Scientist: The target is a conserved protein from Sulfolobus acidocaldarius, possibly just one domain, and the binder is a nanobody.

Target: MSIDKDFLLIQDMILAKTSIEKALLHVNSRNEKTVYSWVQRELSGFFRKYSKNKDLANDIIKIQECISKEDYICLKQQLLSTKKKIEDQIDLLYKSMYRRAS

Starting nanobody: QVQLVESGGGSVQAGGSLRLSCVASGDTSSTYQYGWFRQAPGKEREGVAALIKSNGKTYYADSVKGRFTVSLDNAKNTVYLQMNSLKPEDTALYYCAAIRIRRGSDGRYLFTAYWGQGTQVTVSA

Here is the predicted structure of the unmutated complex.
């Protein structure tokens, strides 16, 4: 894989992480009755963009299930889990790119 | 800890050029890369160009390669995006980002993005 493609993928994953971080801000600031609509709106683009991504598709399904059930603890835990997975992917991509560039 | 202010957006006809500026202030010493991103109406934000601060290497999305050039003036802490041969599909809100990298005690690399407010580019047919 060319270093240009790896770099663009890292930028894309940074955008994905930003979407999850913004959703977590809603979780921490909105009341439990309105939080689900705020998170759904915040993540609509993330859901469309990554629904076929092998690493994130199941996480997306789980987030959407937590929203549908209006399960606050599920939603917070799944968002945190998804954020960590994205951070792990960025770390792996960067380490791979760094080794090839050095 | 890094503030970014974009400018230079506007309306141009297809085939025209614009130069966007992004002035960085605050603690820029920890910046790993500067990036330009864009978000067209009804679309998701996407990466357009990047510049690695330590070595000046640049990377471009295929859709803009050969038409856009990112550069850095270190003395002014200003990142530029020169956009040539503009097309209507380049119409978007353009964002500058500064991306900091740090390594945690567990050996993981963590990336933090600081974003500007965006500047509008409109390209008419």
């Amino acid at each position: 894989m060319s270093i240009d493609k790896d770099f663009l993928l890292i930028q894309d994953m940074i955008l994905a992480k930003t979407s999850i971080e913004k959703a977590l801000l809603h979780v921490n600031s909105r009341n439990e009755k309105t939080v689900y609509s705020w998170v759904q709106r915040e993540l609509s683009g993330f859901f469309r963009k990554y629904s076929k991504n092998k690493d994130l598709a199941n996480d997306i399904i789980k987030i959407q299930e937590c929203i549908s059930k209006e399960d606050y603890i599920c939603l917070k835990q799944q968002l945190l889990s998804t954020k960590k997975k994205i951070e792990d992917q960025i770390d792996l991509l960067y380490k791979s790119m760094y080794r090839r560039a050095s | 800890q890094v503030q970014l202010v974009e400018s230079g957006g506007g309306s141009v006809q297809a085939g025209g050029s614009l130069r966007l500026s992004c002035v960085a202030s605050g603690d820029t010493s920890s910046t790993y890369q500067y990036g330009w991103f864009r978000q067209a109406p009804g679309k998701e934000r996407e990466g357009v160009a990047a510049l690695i601060k330590s070595n000046g290497k640049t990377y471009y999305a295929d859709s803009v390669k050969g038409r856009f050039t990112v550069s850095l003036d270190n003395a002014k802490n200003t990142v530029y995006l020169q956009m040539n041969s503009l097309k209507p599909e380049d119409t978007a809100l353009y964002y500058c980002a500064a991306i900091r990298i740090r390594r945690g005690s567990d050996g993981r690399y963590l990336f933090t993005a600081y974003w500007g407010q965006g500047t509008q580019v409109t390209v008419s047919a």

What is the site like?

Colleague: It is a helical surface, with hydrophobic target residues such as F7, I14, L15 and Y94 among polar and charged ones. Numbering is sequential along each chain, not by antibody convention. All structures and binding effects here are computed, with no experimental test.

Scientist: What does Y32F+I52V do to the nanobody?

Colleague: The modelled interaction gets stronger, making this mutant the baseline. In CDR1, F32 keeps tyrosine's contact with target Y94 and adds target F7, while V52 in CDR2 still touches F7. Dropping the hydroxyl may suit this hydrophobic patch, but the two swaps can't be separated.

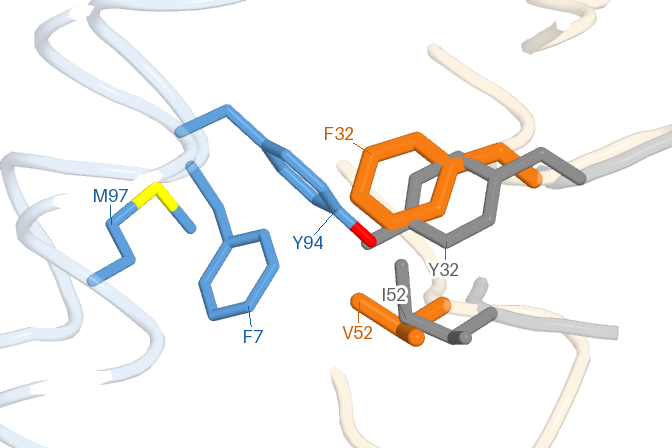
Y32F+I52V near target F7 and Y94, with old side chains gray, new ones orange and target residues blue. The close-ups each come from a single predicted structure, whose polar contacts are dashed; the text goes by what most predictions agree on, which may be fewer bonds.

Scientist: And F32Y+Q33R+V52I?

Colleague: It is predicted to impair binding, so the baseline stays. Both reversions loosen contact with target F7. In CDR1, R33 keeps glutamine's hydrogen bonds to target Q11 and the F7 backbone, so the reversions may account for the loss.

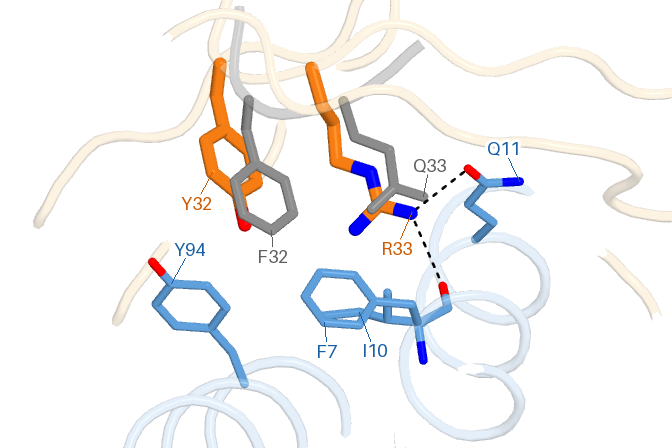
Q33R and F32Y near target F7, Q11 and Y94.

Scientist: What about A113G in CDR3?

Colleague: We expect a stronger binder, and it becomes the baseline. Alanine grazes target I14, and glycine grazes I14 and T18. Elsewhere, framework R45 gains a salt bridge to target D12, while E44 loses one to target R48. The local contacts don't explain the gain.

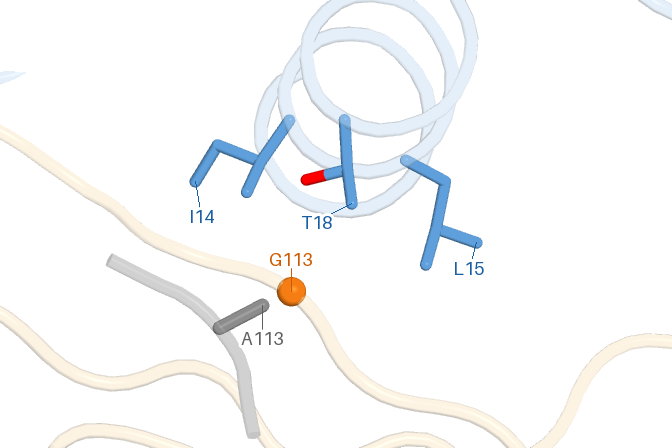
A113G beside target I14, L15 and T18.

Scientist: How does Q33M+I99N+R108Y fare?

Colleague: The modelled interaction gets far weaker, with no reliable placement of the nanobody. In the baseline, Q33 hydrogen-bonds to target Q11, and CDR3 residues I99 and R108 lie against target I14 and pair with target D88, respectively. Any of these losses could matter.

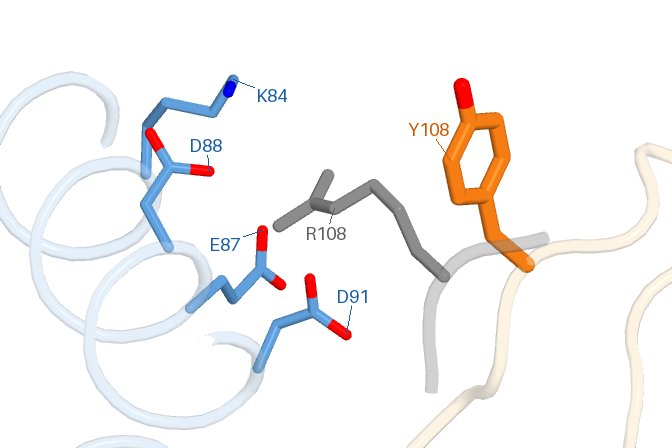
R108Y near target K84, D88 and D91, with the mutant laid onto the earlier pose.

Scientist: Q33F+V52I?

Colleague: This one is expected to be a weaker binder. F33 trades glutamine's hydrogen bonds for contact with target F7, Q11 and I14, while I52 still meets F7. The added hydrophobic surface may not repay the lost polar bonds.

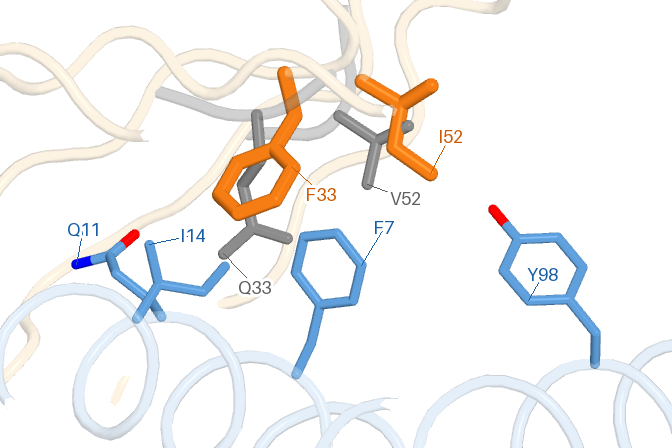
Q33F+V52I near target F7, Q11 and I14.

Scientist: What happens with F32M+T112S+Y114Q?

Colleague: Predicted binding is about unchanged, and the baseline stays. M32 loses phenylalanine's contact with target Y94. In CDR3, position 112 only brushes the target either way, and 114 makes no lasting contact. New contacts from framework F37 to target Q11 and D12 might compensate.

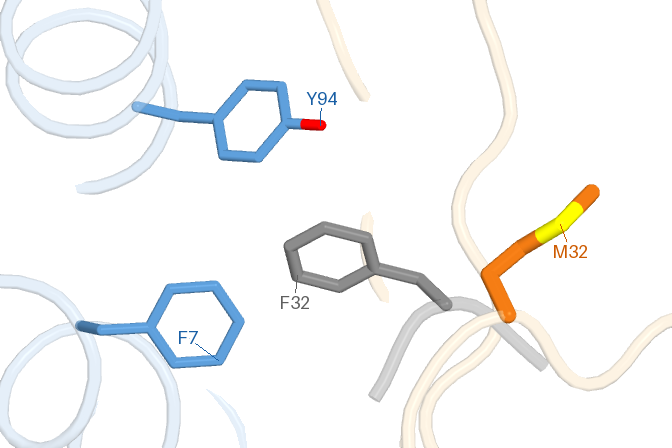
F32M near target F7 and Y94.

Scientist: And S54R in CDR2?

Colleague: The modelled interaction holds level. Neither serine nor arginine stays in touch with the target, so the added charge presumably finds no partner.

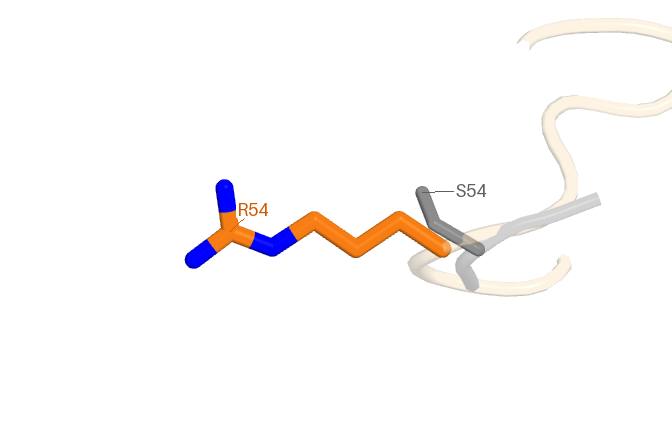
S54R, with no target residue close enough to draw.

Scientist: What about G107D+F111H+G113M, all in CDR3?

Colleague: That is predicted to impair binding severely. H111 keeps phenylalanine's contacts with target I14, I90 and Y94 but loses the backbone hydrogen bond to target K17. D107 gains a backbone bond to target K95, and M113 presses on I14. Polar histidine may suit that hydrophobic cluster poorly, though no swap is isolated.

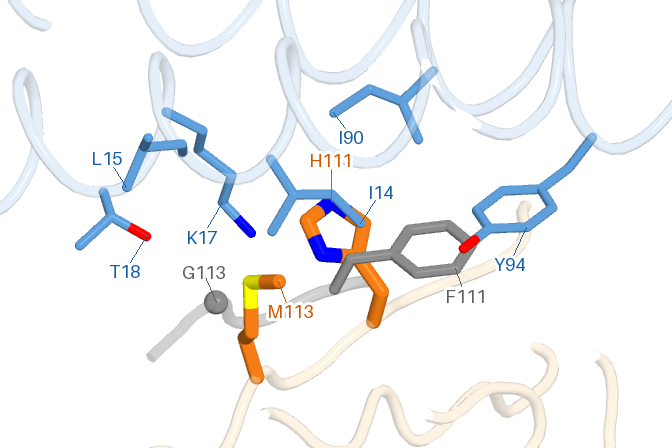
F111H and G113M near target I14, K17, I90 and Y94.

Scientist: I99L+R108Y+F111Y?

Colleague: Expected binding stays about the same, so nothing carries forward. L99 covers target Q11 and I14 as isoleucine does. Y108 gives up the salt bridge to target D88, but also removes a positive charge near target K84. Y111 keeps the ring's contacts and adds a hydrogen bond to target D91. Gains and losses may cancel.

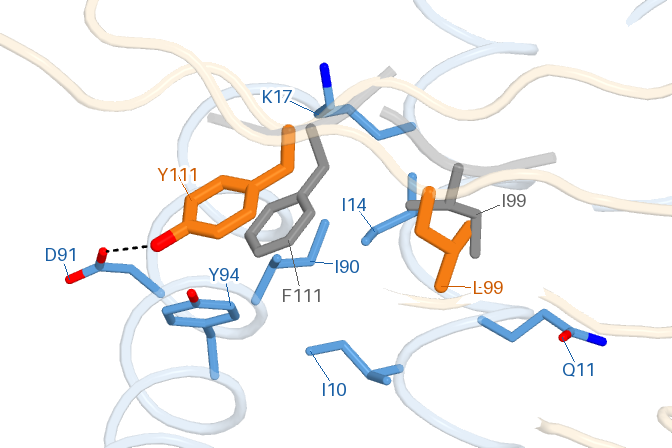
F111Y and I99L near target Q11, I14, D91 and Y94.

Scientist: How about N55S+F111L?

Colleague: The modelled interaction gets weaker. Position 55 in CDR2 stays clear of the target, which points toward L111. Yet leucine keeps phenylalanine's partners and adds target I10, so the contacts alone don't explain it.

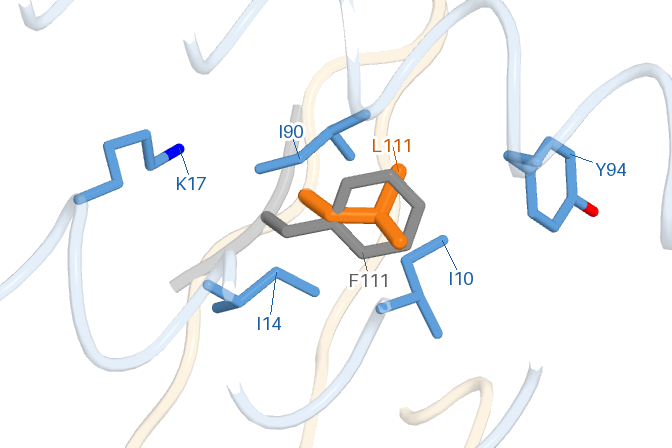
F111L among target I10, I14, I90 and Y94.

Scientist: And V52I+Y109D+G113A?

Colleague: This mutant is predicted to improve binding and becomes the baseline. Unlike glycine, A113 settles against target I14 and L15, with a backbone hydrogen bond to target T18. I52 retains target F7. In CDR3, D109 only grazes target Y94, giving up tyrosine's packing on Y94 and K95 and its backbone bond to D91. Since alanine earlier did worse than glycine, its value apparently depends on the surrounding residues.

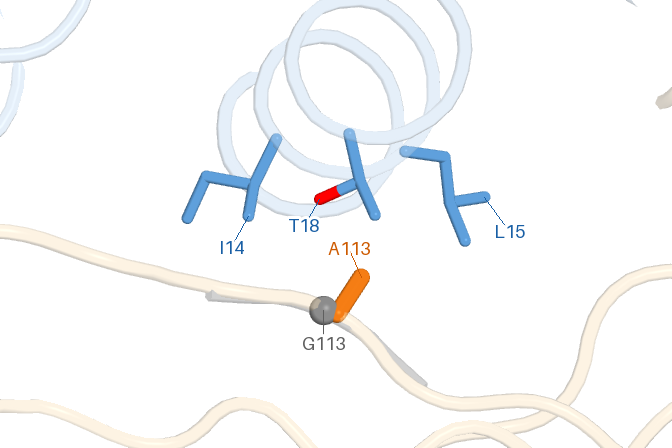
G113A beside target I14, L15 and T18.

Scientist: From there, Q33F+S54R+D109Y?

Colleague: We expect a much weaker binder. F33 loses the hydrogen bond to target Q11, R54 stays out of contact, and Y109 regains its old partners. The nanobody's W36 and G42 also lose backbone bonds to target Q11 and R48, suggesting a shift in how the framework sits.

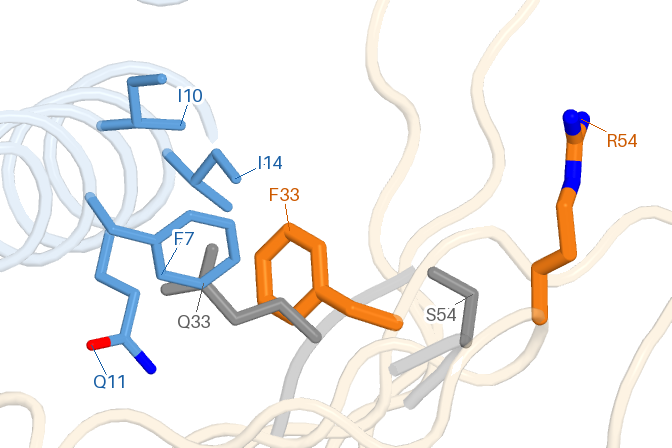
Q33F and S54R, with target F7, Q11 and I14.

Scientist: What does F32Y+N55S+D109Y give?

Colleague: A far weaker modelled interaction. Y32 adds target F7, S55 makes no lasting contact, and Y109 again reaches target D91, Y94 and K95. The same two framework bonds disappear, so richer contacts in the loops may come at a cost elsewhere.

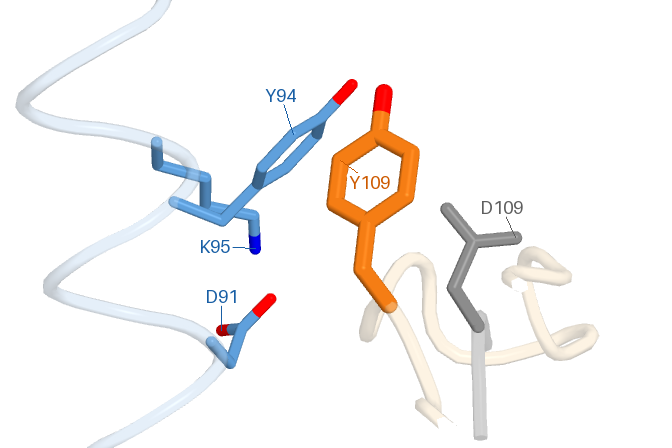
D109Y near target D91, Y94 and K95.

Scientist: A50P+Y59I+T112I?

Colleague: Binding is predicted to suffer greatly, and the nanobody docks differently. In CDR2, position 59 leaves target I3, D4 and F7 for target A101, while P50 moves from grazing target L8 and Q11 to lying against I3 and D4. I112 just brushes target I14. Proline's rigidity or the missing tyrosine ring could be responsible.

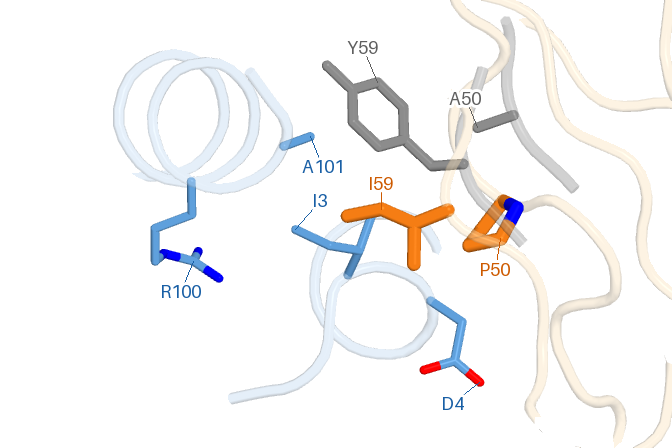
Y59I and A50P near target I3, D4 and A101, with the old binder laid onto the new pose.

Scientist: What about F111L alone?

Colleague: It is expected to be a far weaker binder, and no dependable pose emerges. Phenylalanine sits among target I14, I90 and Y94. Given that tyrosine is tolerated in an earlier mutant, this spot probably needs a large aromatic ring.

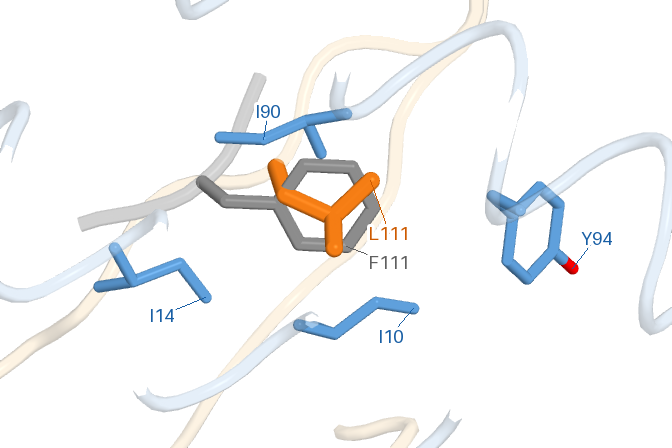
F111L near target I14, I90 and Y94.

Scientist: And Q33F alone?

Colleague: The modelled interaction weakens sharply. The ring touches target F7, Q11 and I14, but glutamine's hydrogen bond to Q11 goes, as do the W36 and G42 backbone bonds. Glutamine's size and polarity seem to fit together here, since even the mutant with hydrogen-bonding arginine falls short.

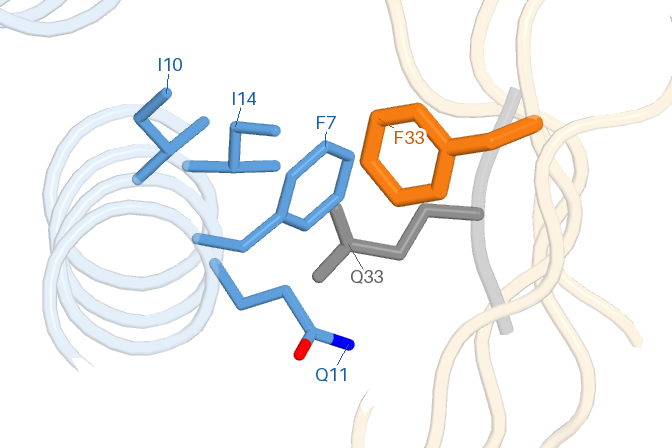
Q33F near target F7, Q11 and I14.

Scientist: How does S54R+Y59T do?

Colleague: It is predicted to impair binding greatly. R54 just reaches target Y98. T59 keeps target D4 but loses I3 and F7, and the nanobody's Y60 loses its backbone bond to D4. The shorter side chain at 59 is the likelier cause.

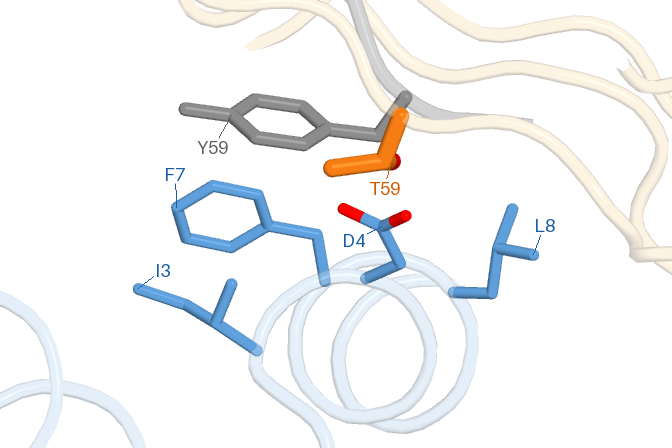
Y59T near target I3, D4 and F7.

Scientist: And Y59T by itself?

Colleague: Again we expect a much weaker binder. Threonine touches target D4, F7 and L8 and hydrogen-bonds to the D4 backbone, but loses I3. The W36 and G42 backbone bonds and R45's salt bridge to target D12 also go. Tyrosine's broad ring may help seat the whole nanobody.

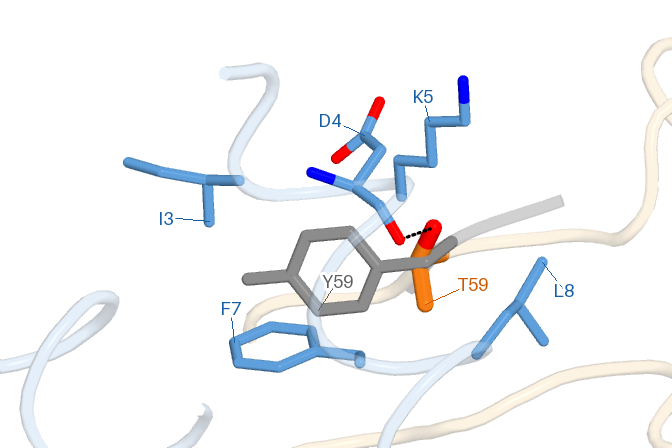
Y59T near target I3, D4, F7 and L8.

Scientist: Which design is best overall?

Colleague: The baseline established by V52I+Y109D+G113A, expected to be a far stronger binder than the start, with a confidently modelled interface. Positions 52 and 113 are back to their original residues, leaving Y32F+Y109D, neither tested alone.

Final nanobody: QVQLVESGGGSVQAGGSLRLSCVASGDTSSTFQYGWFRQAPGKEREGVAALIKSNGKTYYADSVKGRFTVSLDNAKNTVYLQMNSLKPEDTALYYCAAIRIRRGSDGRDLFTAYWGQGTQVTVSA

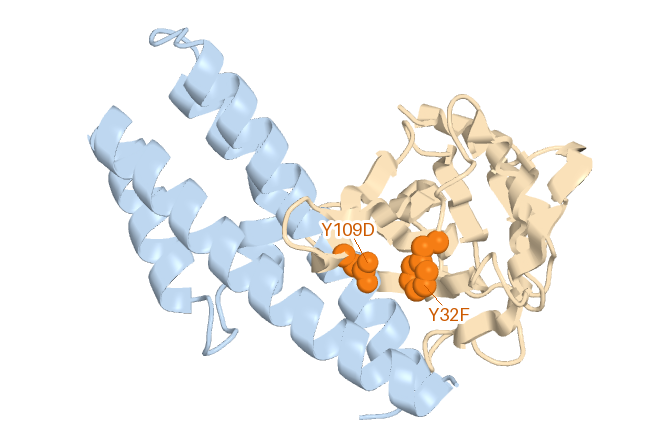
The final complex, target pale blue and binder pale orange, with side chains that differ from the start as orange spheres.

Scientist: So what does this target want from a binder?

Colleague: The predictions favor a large aromatic at nanobody position 111 against target I14, I90 and Y94, tyrosine at 59 across target I3, D4 and F7, and glutamine at 33 hydrogen-bonding to target Q11. They favor F32 together with D109, hydrophobic residues at 52 and 99, and a small one at 113. The framework contributes backbone bonds from W36 and G42 and the R45 salt bridge to target D12. Avoid leucine at 111, threonine at 59 and phenylalanine at 33, and be wary of swaps that add local contacts while giving up those framework bonds.